# Point Mutations in a Minibinder Against a Bacterial Outer Membrane Lipoprotein-Sorting Protein

The surface covered by the binder is a strongly basic patch of the target, an outer membrane lipoprotein-sorting protein from Bacteria. Strands and loops supply most of it, and lysines and arginines lie among proline, glycine and small hydrophobic residues.

Target sequence: MIVLASMARAADGQHQEILKRADEARGNLGGVEWTVSIRSMENGREENRELIVEAKGYNFLATLTAPPKVRQQKLLMVDRNMWFAKPGLRKPVPISARQRLVGGVAYGDIASTNYAEDYAAKALPEEKLAGEVCNVFDLTATTKKATYDRIKYWISRDRGLGIKAEYYTVSGKLLKSATFEYTNVVNYDGADHPFISKMEIIDGVVAENTGTLTFSATKLKQVSDATLDVNLLMSR

One long target loop, from Lys86 to Arg100, carries much of the contact. Beside it lie Phe84 on a strand, the Lys144–Lys145 loop, Arg150, and the stretch from Thr169 to Lys173.

The binder is a 79-residue minibinder that touches this surface with two helices.

Starting binder sequence: QKREERSFEEAEEAEEFFEQFEEYFKILIKNLKILIDNRKESDGDDDDLKELIQILLDHVKDIFEYFEEFQEFFFEIVQ

Structure prediction before any mutation:
Amino acid sequence: MIVLASMARAADGQHQEILKRADEARGNLGGVEWTVSIRSMENGREENRELIVEAKGYNFLATLTAPPKVRQQKLLMVDRNMWFAKPGLRKPVPISARQRLVGGVAYGDIASTNYAEDYAAKALPEEKLAGEVCNVFDLTATTKKATYDRIKYWISRDRGLGIKAEYYTVSGKLLKSATFEYTNVVNYDGADHPFISKMEIIDGVVAENTGTLTFSATKLKQVSDATLDVNLLMSR
Amino acid sequence: QKREERSFEEAEEAEEFFEQFEEYFKILIKNLKILIDNRKESDGDDDDLKELIQILLDHVKDIFEYFEEFQEFFFEIVQ
């Protein structure tokens, strides 16, 4: 029926807008820079990384700054394609957003998200988490370049922020879960907006295997086309 | 209708697995070509070559893990 189809498309548009606003708080803005500190624990072994991220929408350049062994390694995302580079390599190396950077932290976890465009959303019943009423979505990947096949995503209704995610395979096996904090602030459109400050990842099977991403030094900036150009990645 | 709907969902899920495998293998092939090209230009003991090998091995590991998920899915279908 024409009315039912029109209502379904209006609901899809509302879900996309909710996801888009959640993506903005996770770096999908017109230009932003921030520092990511990663503390990974896997099977009793700790491994850490530090990166500076420059993002414009769902495109970004991450430059590793610690530890010294990985300093100046670079991770680039452009048009959903990812590349690894380091001094001494002759060409950038294609990588997948799904590949592990360290422990349970994937390359696709370190910067901006684009769930609004890369996933089809199905609304689930509302849930209350830590005193917040949440819109809850089942997200199904619509591109094979997405970091995850399936996401269950809790978005605070009042804040419009994604506060919990569960990540699944196509078959429904839980890969990992994450919680998010937004104590950073970016100022745009005449107002202060919350921005991601922490992502805590717990492995889906081994609860002691964790990854903590702390986001700091957040600032809006213009991110040049040259910064996000794979052909210039090795000349930096 | 539920049975037909579930069968359609399983077919879509199977296609998703195969499309993702195509993406994994595309990246694997590109990584292998880069490794081979760098070996032709290298004098042997090259730290950059070791890094390329590690990236490749990590990618192969991710492929095996994803294949295990496909095996679980496949067994569910044939049950």

In the starting design, helix 1 of the binder runs from Glu13, near target Val170, to Glu41, which pairs with target Arg90. Helix 2 runs from Asp48, paired with target Lys86, to Phe73, near target Ser171. Structures and outcomes alike are computed by a prediction model, and no binding has been measured. Each candidate modifies the best design so far, and its mutations are carried forward only if it is predicted to be better.

## 1. Q20L + Y66F

Binder Gln20, on helix 1, lies against target Arg98. Binder Tyr66, on helix 2, hydrogen-bonds to target Asp149. The candidate replaces them with leucine and phenylalanine.

When Q20L + Y66F is applied, predicted contact with the target should weaken, so the starting design remains the reference. The model does not place the mutated binder confidently, and no new contacts can be read. Both mutations remove polar groups that face charged target residues, which may be the cause.

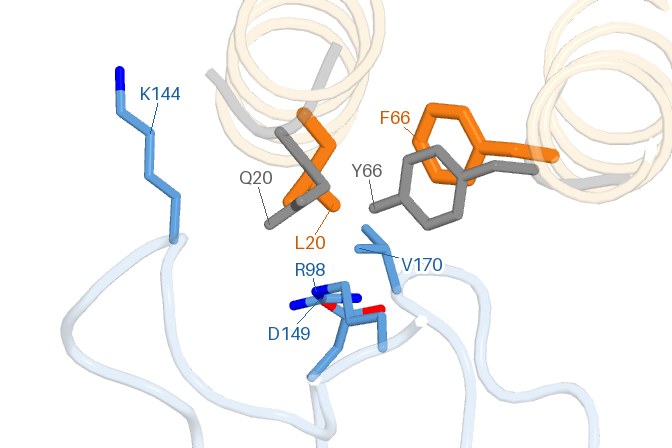
Q20L and Y66F in the binder, with target residues Arg98, Lys144, Asp149 and Val170; old side chains are gray, new ones orange and target residues blue. Only one of the repeated predictions is pictured each time, with dashes for its possible hydrogen bonds; the discussion ignores those that don't recur across predictions.

## 2. E23Y

Binder Glu23, on helix 1, rests against target Lys144 and Lys145. Here it becomes tyrosine.

The binder bearing E23Y is predicted to underperform the best design so far by a wide margin, and the mutation is dropped. Its position on the target is too uncertain to list contacts. A likely reason is charge: tyrosine lacks the negative charge that suits two neighbouring lysines.

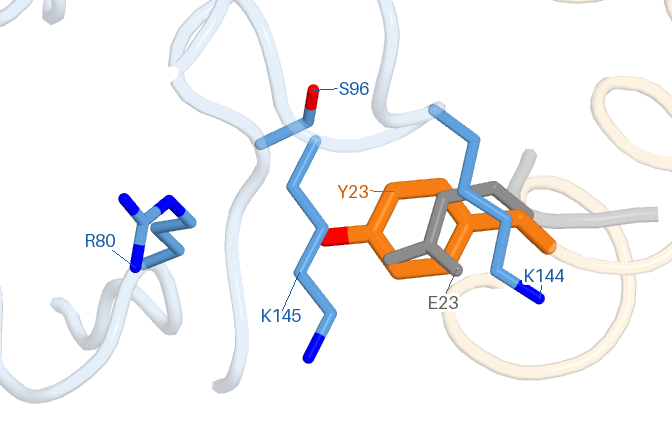
E23Y in the binder, with target residues Arg80, Ser96, Lys144 and Lys145.

## 3. I27F + H59Y

Binder Ile27, on helix 1, sits against target Ile95 and Ser96. Binder His59, on helix 2, packs against target Gln99 and hydrogen-bonds to it. Both become larger aromatic residues.

Once I27F + H59Y is made, the binder is predicted to grip the target more loosely than the best design so far does, and neither mutation is kept. The new arrangement is not resolved with confidence. The added bulk may be hard to fit, but the pair does not show which site matters more.

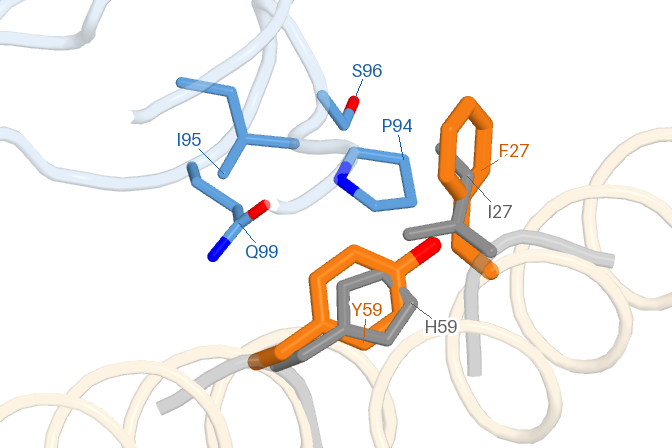
I27F and H59Y in the binder, with target residues Pro94, Ile95, Ser96 and Gln99.

## 4. N38E

Binder Asn38, near the end of helix 1, makes only a slight contact with target Arg90. The mutation exchanges it for glutamate.

Bottom line on N38E: improved binding is predicted, and this candidate becomes the best design so far. Glu38 now packs against target Leu89 and Arg90, and its side chain hydrogen-bonds to the backbone of Arg90. Elsewhere, binder Glu23 forms a salt bridge with target Lys145. A negative charge beside an arginine is the probable benefit.

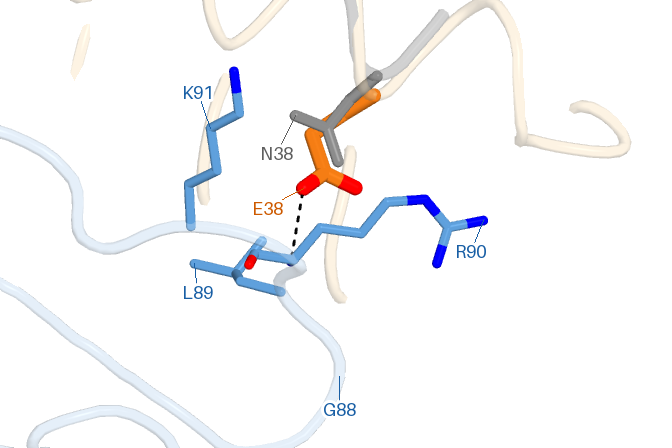
N38E in the binder, with target residues Gly88, Leu89, Arg90 and Lys91.

## 5. E13L + D48E

Binder Glu13, on helix 1, packs against target Val170. Binder Asp48, on helix 2, forms a salt bridge with target Lys86 and touches Gly88. They become leucine and glutamate.

When E13L + D48E is applied, contact with the target should weaken, according to the model, and the N38E design stays in place. Leu13 still packs against Val170, while Glu48 touches Gly88 and Leu89 without the salt bridge to Lys86. Binder Tyr66 also loses its hydrogen bond to target Asp149, and binder Glu16 comes close to that same acid. The lost attraction to Lys86 may contribute.

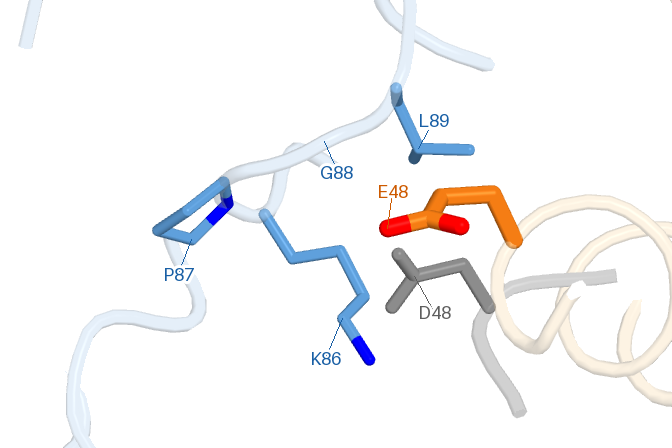
D48E in the binder, with target residues Lys86, Pro87, Gly88 and Leu89.

## 6. E16L + F17Q

Binder Glu16 and Phe17 are neighbours on helix 1. Glu16 forms a salt bridge with target Arg150 and packs against Val170, which Phe17 also touches. The candidate makes the first hydrophobic and the second polar.

The binder bearing E16L + F17Q is predicted to fall far short of the best design so far, which is unchanged. No dependable placement emerges for the new side chains. The swap probably mismatches both partners, since leucine cannot pair with Arg150 and glutamine is less suited than phenylalanine to Val170.

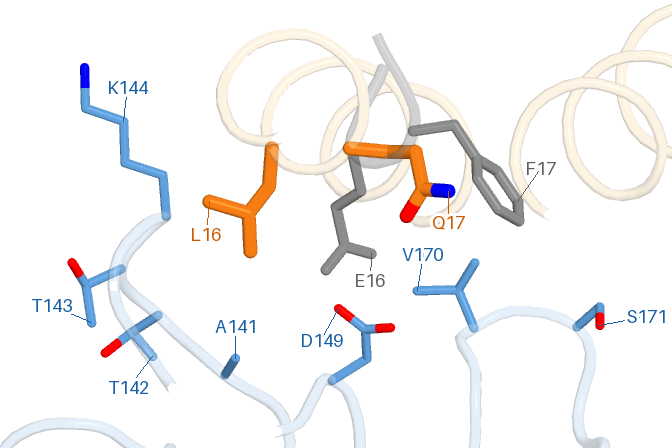
E16L and F17Q in the binder, with target residues Ala141, Thr142, Thr143, Lys144, Asp149, Val170 and Ser171.

## 7. E38L

Binder Glu38 packs against target Leu89 and Arg90, and its side chain hydrogen-bonds to the backbone of Arg90. Leucine takes its place.

Once E38L is made, the binder is predicted to grip the target more loosely than the best design so far does, so Glu38 stays. Leu38 makes only faint contact with Leu89 and Arg90, although binder Asn31 gains a hydrogen bond to the backbone of target Pro94. Leucine has neither the charge nor the hydrogen-bonding ability of glutamate, which likely explains the loss.

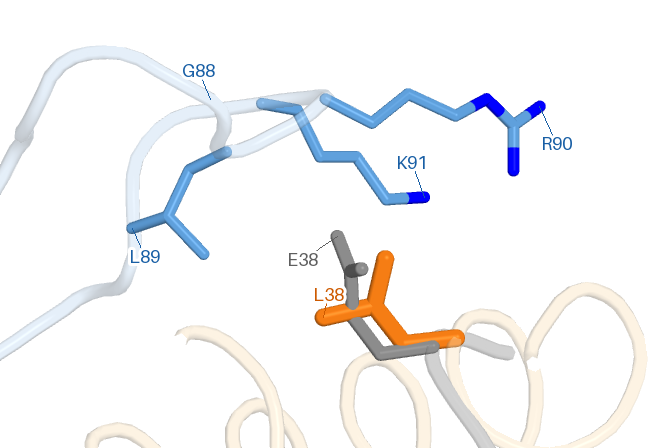
E38L in the binder, with target residues Gly88, Leu89, Arg90 and Lys91.

## 8. E72Q

Binder Glu72, late in helix 2, lightly touches target Lys173. Glutamine keeps a similar size but removes the charge.

Bottom line on E72Q: binding is predicted to be unaffected, and the mutation is not carried forward. Gln72 has no lasting contact with the target, while binder Asp62 gains a salt bridge with target Arg100. The original contact was slight, so there was probably little to lose.

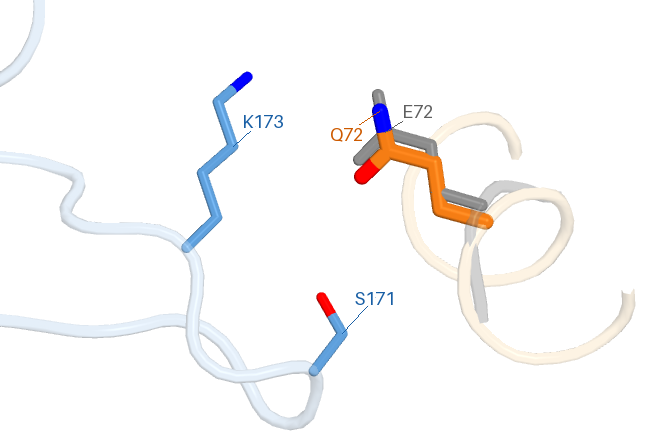
E72Q in the binder, with target residues Ser171 and Lys173.

## 9. Y24S

Binder Tyr24, on helix 1, grazes target Arg98. Serine replaces it.

When Y24S is applied, predicted contact with the target should weaken severely, and Tyr24 is retained. Ser24 does not reach the target steadily. Binder Phe17 gains contact with target Ser171, but binder Glu23 loses its salt bridge with target Lys145. Losing a large aromatic side chain may matter here, though the modest contact changes do not fully explain so large an effect.

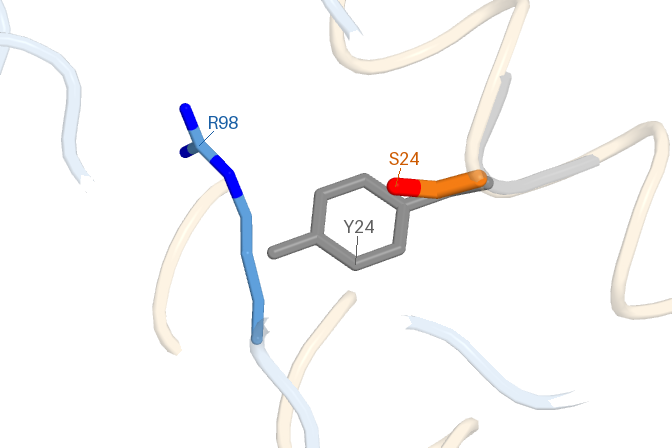
Y24S in the binder, with target residue Arg98.

## 10. Y24T + D62Q

Binder Tyr24 again starts with its light touch on target Arg98. Binder Asp62, on helix 2, lightly touches Arg98, Gln99 and Arg100. They become threonine and glutamine.

The binder bearing Y24T + D62Q is predicted to underperform the best design so far by a large margin, and both original residues remain. The model gives no trustworthy view of the new contacts. Threonine, like serine, lacks the aromatic bulk of tyrosine, which may be part of the problem; the share due to D62Q is unknown.

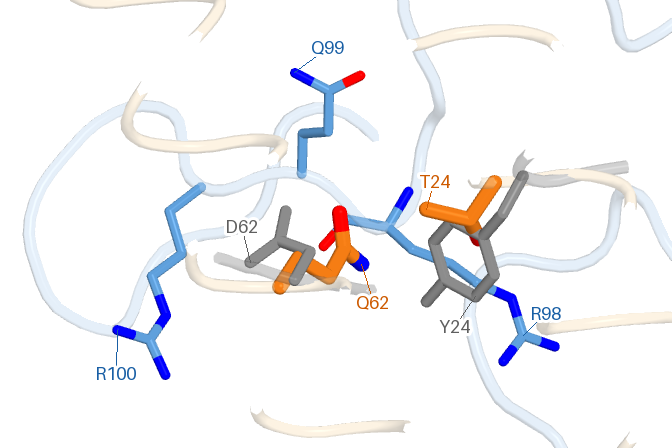
Y24T and D62Q in the binder, with target residues Arg98, Gln99 and Arg100.

## 11. E38N + E41K

Binder Glu38 and Glu41 both engage target Arg90 from the end of helix 1, Glu41 through a salt bridge. The candidate turns them into asparagine and lysine.

Once E38N + E41K is made, the binder is predicted to hold the target less tightly than the best design so far does, and the two glutamates stay. Asn38 only skims Arg90, and Lys41 packs against it without a salt bridge. Binder Asp37 now pairs with Arg90, Asn31 hydrogen-bonds to the backbone of target Pro94, and Asp62 packs against Gln99. These gains apparently do not offset the loss of two negative charges beside an arginine.

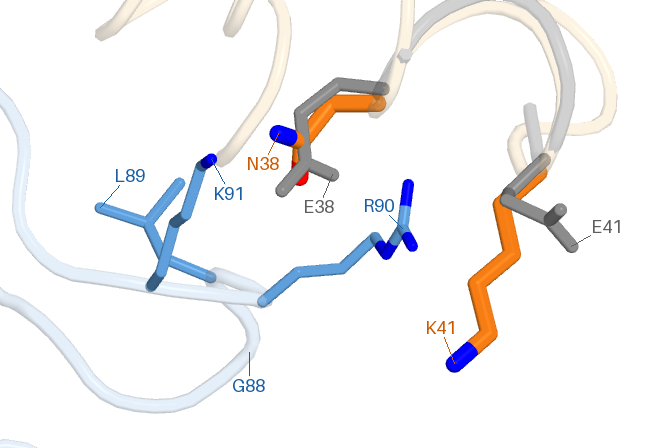
E38N and E41K in the binder, with target residues Gly88, Leu89, Arg90 and Lys91.

## 12. E16D + Q20L

Binder Glu16 has its salt bridge with target Arg150 and its contact with Val170. Binder Gln20 packs against Arg98, and its side chain hydrogen-bonds to the backbone of Lys144. They become aspartate and leucine.

Bottom line on E16D + Q20L: poorer binding is predicted, and neither mutation is kept. Asp16 barely meets Val170 and no longer pairs with Arg150, while Leu20 packs against Arg98 and Lys144. Binder Glu23 trades its salt bridge with Lys145 for packing, and binder Asn31 and Glu69 gain hydrogen bonds to the Pro94 backbone and to Thr169. Aspartate keeps the charge but is shorter, which may explain the lost pairing.

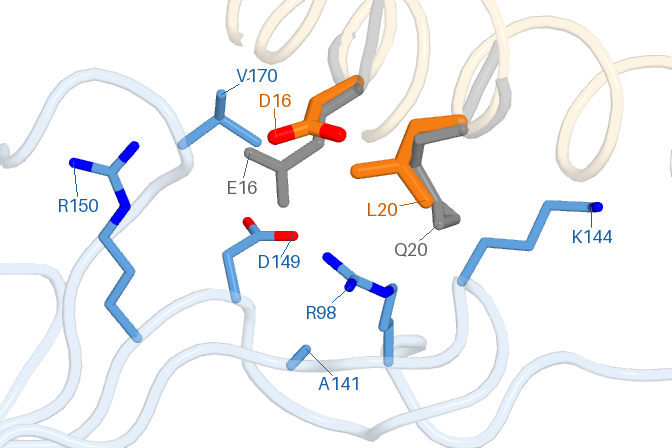
E16D and Q20L in the binder, with target residues Arg98, Ala141, Lys144, Asp149, Arg150 and Val170.

## 13. E16V + F17V

The same two helix 1 neighbours, binder Glu16 at target Arg150 and Val170 and binder Phe17 at Val170, both become valine.

When E16V + F17V is applied, the model expects contact with the target to weaken greatly, and the best design so far is unchanged. Val16 finds no stable partner, Val17 still packs against Val170, and binder Glu13 loses its own contact there. Binder Gln20, Asp62 and Glu69 gain contacts with Lys144, Gln99 and Thr169. Valine offers no charge for Arg150 and less bulk than phenylalanine, a plausible double cost.

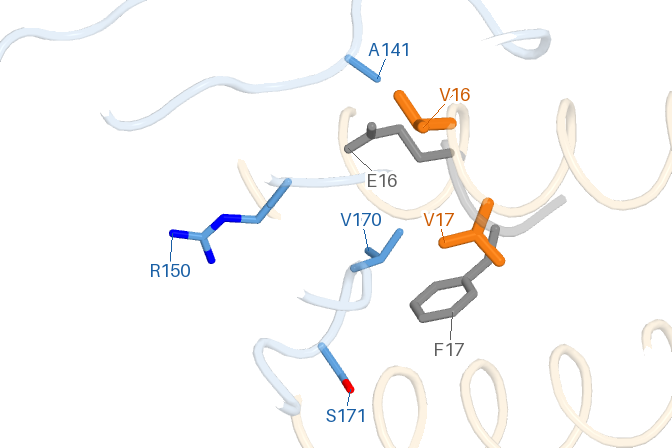
E16V and F17V in the binder, with target residues Ala141, Arg150, Val170 and Ser171.

## 14. E13P + Q20I

Binder Glu13 packs against target Val170. Binder Gln20 packs against Arg98 and hydrogen-bonds through its side chain to the Lys144 backbone. Proline and isoleucine replace them.

The binder bearing E13P + Q20I is predicted to underperform the best design so far, so both mutations are dropped. Pro13 has no steady contact, and Ile20 only brushes Arg98, Asp149 and Val170, although binder Tyr24 now packs against Arg98. Isoleucine cannot replace glutamine's hydrogen bond, which may account for some of the loss.

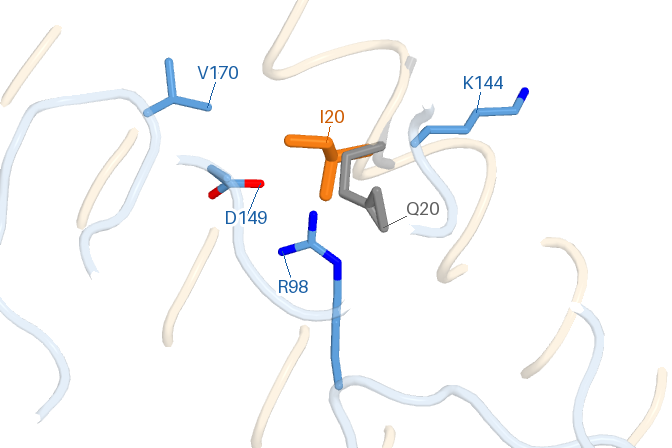
Q20I in the binder, with target residues Arg98, Lys144, Asp149 and Val170.

## 15. E19K + D48N

Binder Glu19, on helix 1, lightly touches target Lys144. Binder Asp48 has its salt bridge with Lys86 and its contact with Gly88. They become lysine and asparagine.

Once E19K + D48N is made, the binder is predicted to grip the target about as tightly as the best design so far does, and the mutations are not carried forward. Lys19 still only grazes Lys144. Asn48 hydrogen-bonds to Lys86 and to the backbone of Gly88, and packs against Leu89 as well. Its polar side chain probably makes up for the missing charge.

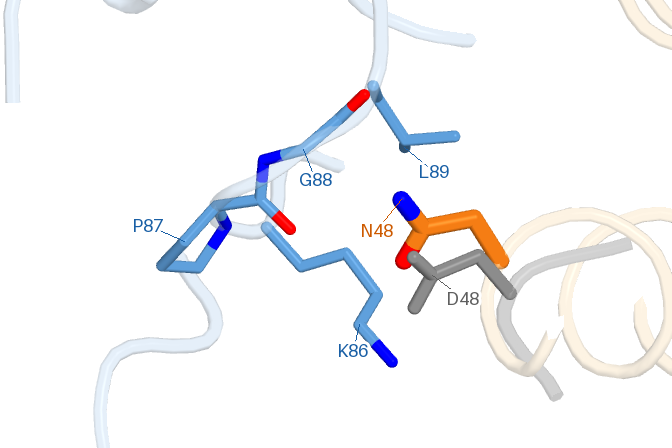
D48N in the binder, with target residues Lys86, Pro87, Gly88 and Leu89.

## 16. I55Y + E65Y

Binder Ile55, on helix 2, packs against target Phe84. Binder Glu65, farther along the helix, lightly touches Arg100. Both become tyrosine.

Bottom line on I55Y + E65Y: much poorer binding is predicted, and both original residues stay. The model cannot settle on a reliable arrangement. Two bulky aromatics may be too large for these sites, but their effects cannot be separated.

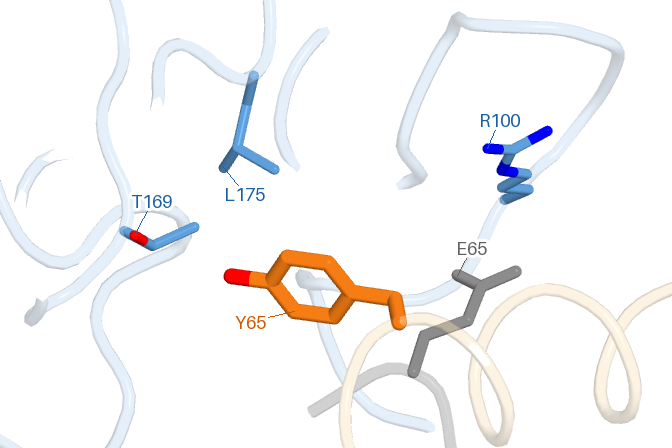
E65Y in the binder, with target residues Arg100, Thr169 and Leu175.

## 17. H59L + E65G

Binder His59 packs against target Gln99 and hydrogen-bonds to it, while binder Glu65 still only grazes Arg100. They become leucine and glycine.

When H59L + E65G is applied, predicted contact with the target should strengthen, and this candidate becomes the best design so far. Leu59 keeps its packing on Gln99, and Gly65 makes no steady contact. The backbone of binder Ile55 gains a hydrogen bond to Gln99, binder Asn31 bonds to the Pro94 backbone, and binder Gln20 switches its hydrogen bond from Lys144 to Arg98. Smaller side chains may allow a closer fit, but the benefit cannot be assigned to either mutation.

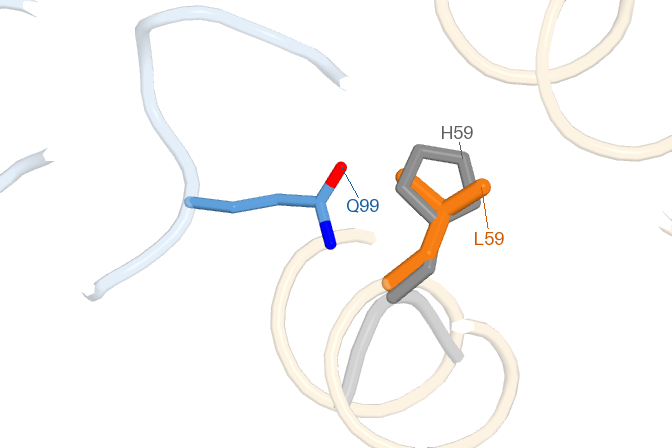
H59L in the binder, with target residue Gln99.

## 18. D37E + E51T

Binder Asp37, on helix 1, forms a salt bridge with target Lys91. Binder Glu51, on helix 2, hydrogen-bonds to Gln73 and packs against Phe84 and Lys86. They become glutamate and threonine.

The binder bearing D37E + E51T is predicted to outperform the best design so far, and it takes over that place. Glu37 has no steady contact, Thr51 still packs against Phe84 and Lys86, and binder Asp48 now also packs against Leu89. Two polar contacts disappear, so the listed contacts do not explain the gain.

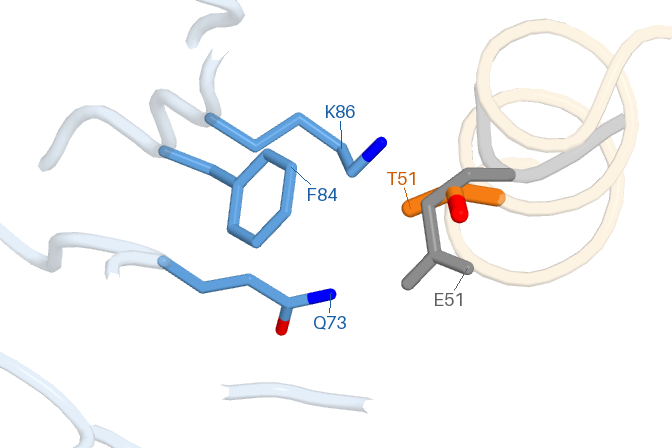
E51T in the binder, with target residues Gln73, Phe84 and Lys86.

## The overall best design

This last candidate is the overall best. It carries D37E, N38E, E51T, H59L and E65G, and is predicted to be far better than the starting design, with a confidently modelled interface.

Final binder sequence: QKREERSFEEAEEAEEFFEQFEEYFKILIKNLKILIEERKESDGDDDDLKTLIQILLDLVKDIFGYFEEFQEFFFEIVQ

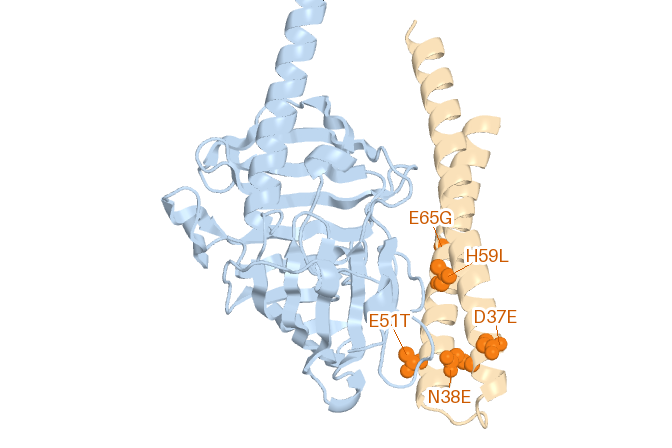
The whole final complex, with the target in pale blue, the binder in pale orange and the side chains that differ from the start as orange spheres.

## What this target wants from a binder

The predictions favor negative charge where the target is basic. The clearest case is binder position 38, beside target Arg90, where glutamate is preferred to asparagine and leucine. Glu41 pairs with the same arginine, though its replacement was tested only alongside a change at 38. Glu23, facing Lys144 and Lys145, should not become tyrosine. Position 48 needs a polar partner for Lys86, and asparagine appears to serve as well as aspartate.

Around target Val170 and Arg150, the favored pair is Glu16 with Phe17. Every replacement there is predicted to be worse, but always in combination. Gln20 likewise seems better than leucine or isoleucine, with the same caution. Tyr24 should keep its aromatic ring, even though its visible contacts are slight.

On helix 2, the predictions favor compact side chains: leucine at 59 and glycine at 65 came together, as did threonine at 51 with glutamate at 37, so individual credit remains open. Ile55 against Phe84 is best left alone. What to avoid is extra aromatic bulk at 27, 55, 59 and 65, and the loss of acids that face lysine or arginine. Acids at the margin, such as Glu72, appear to matter little.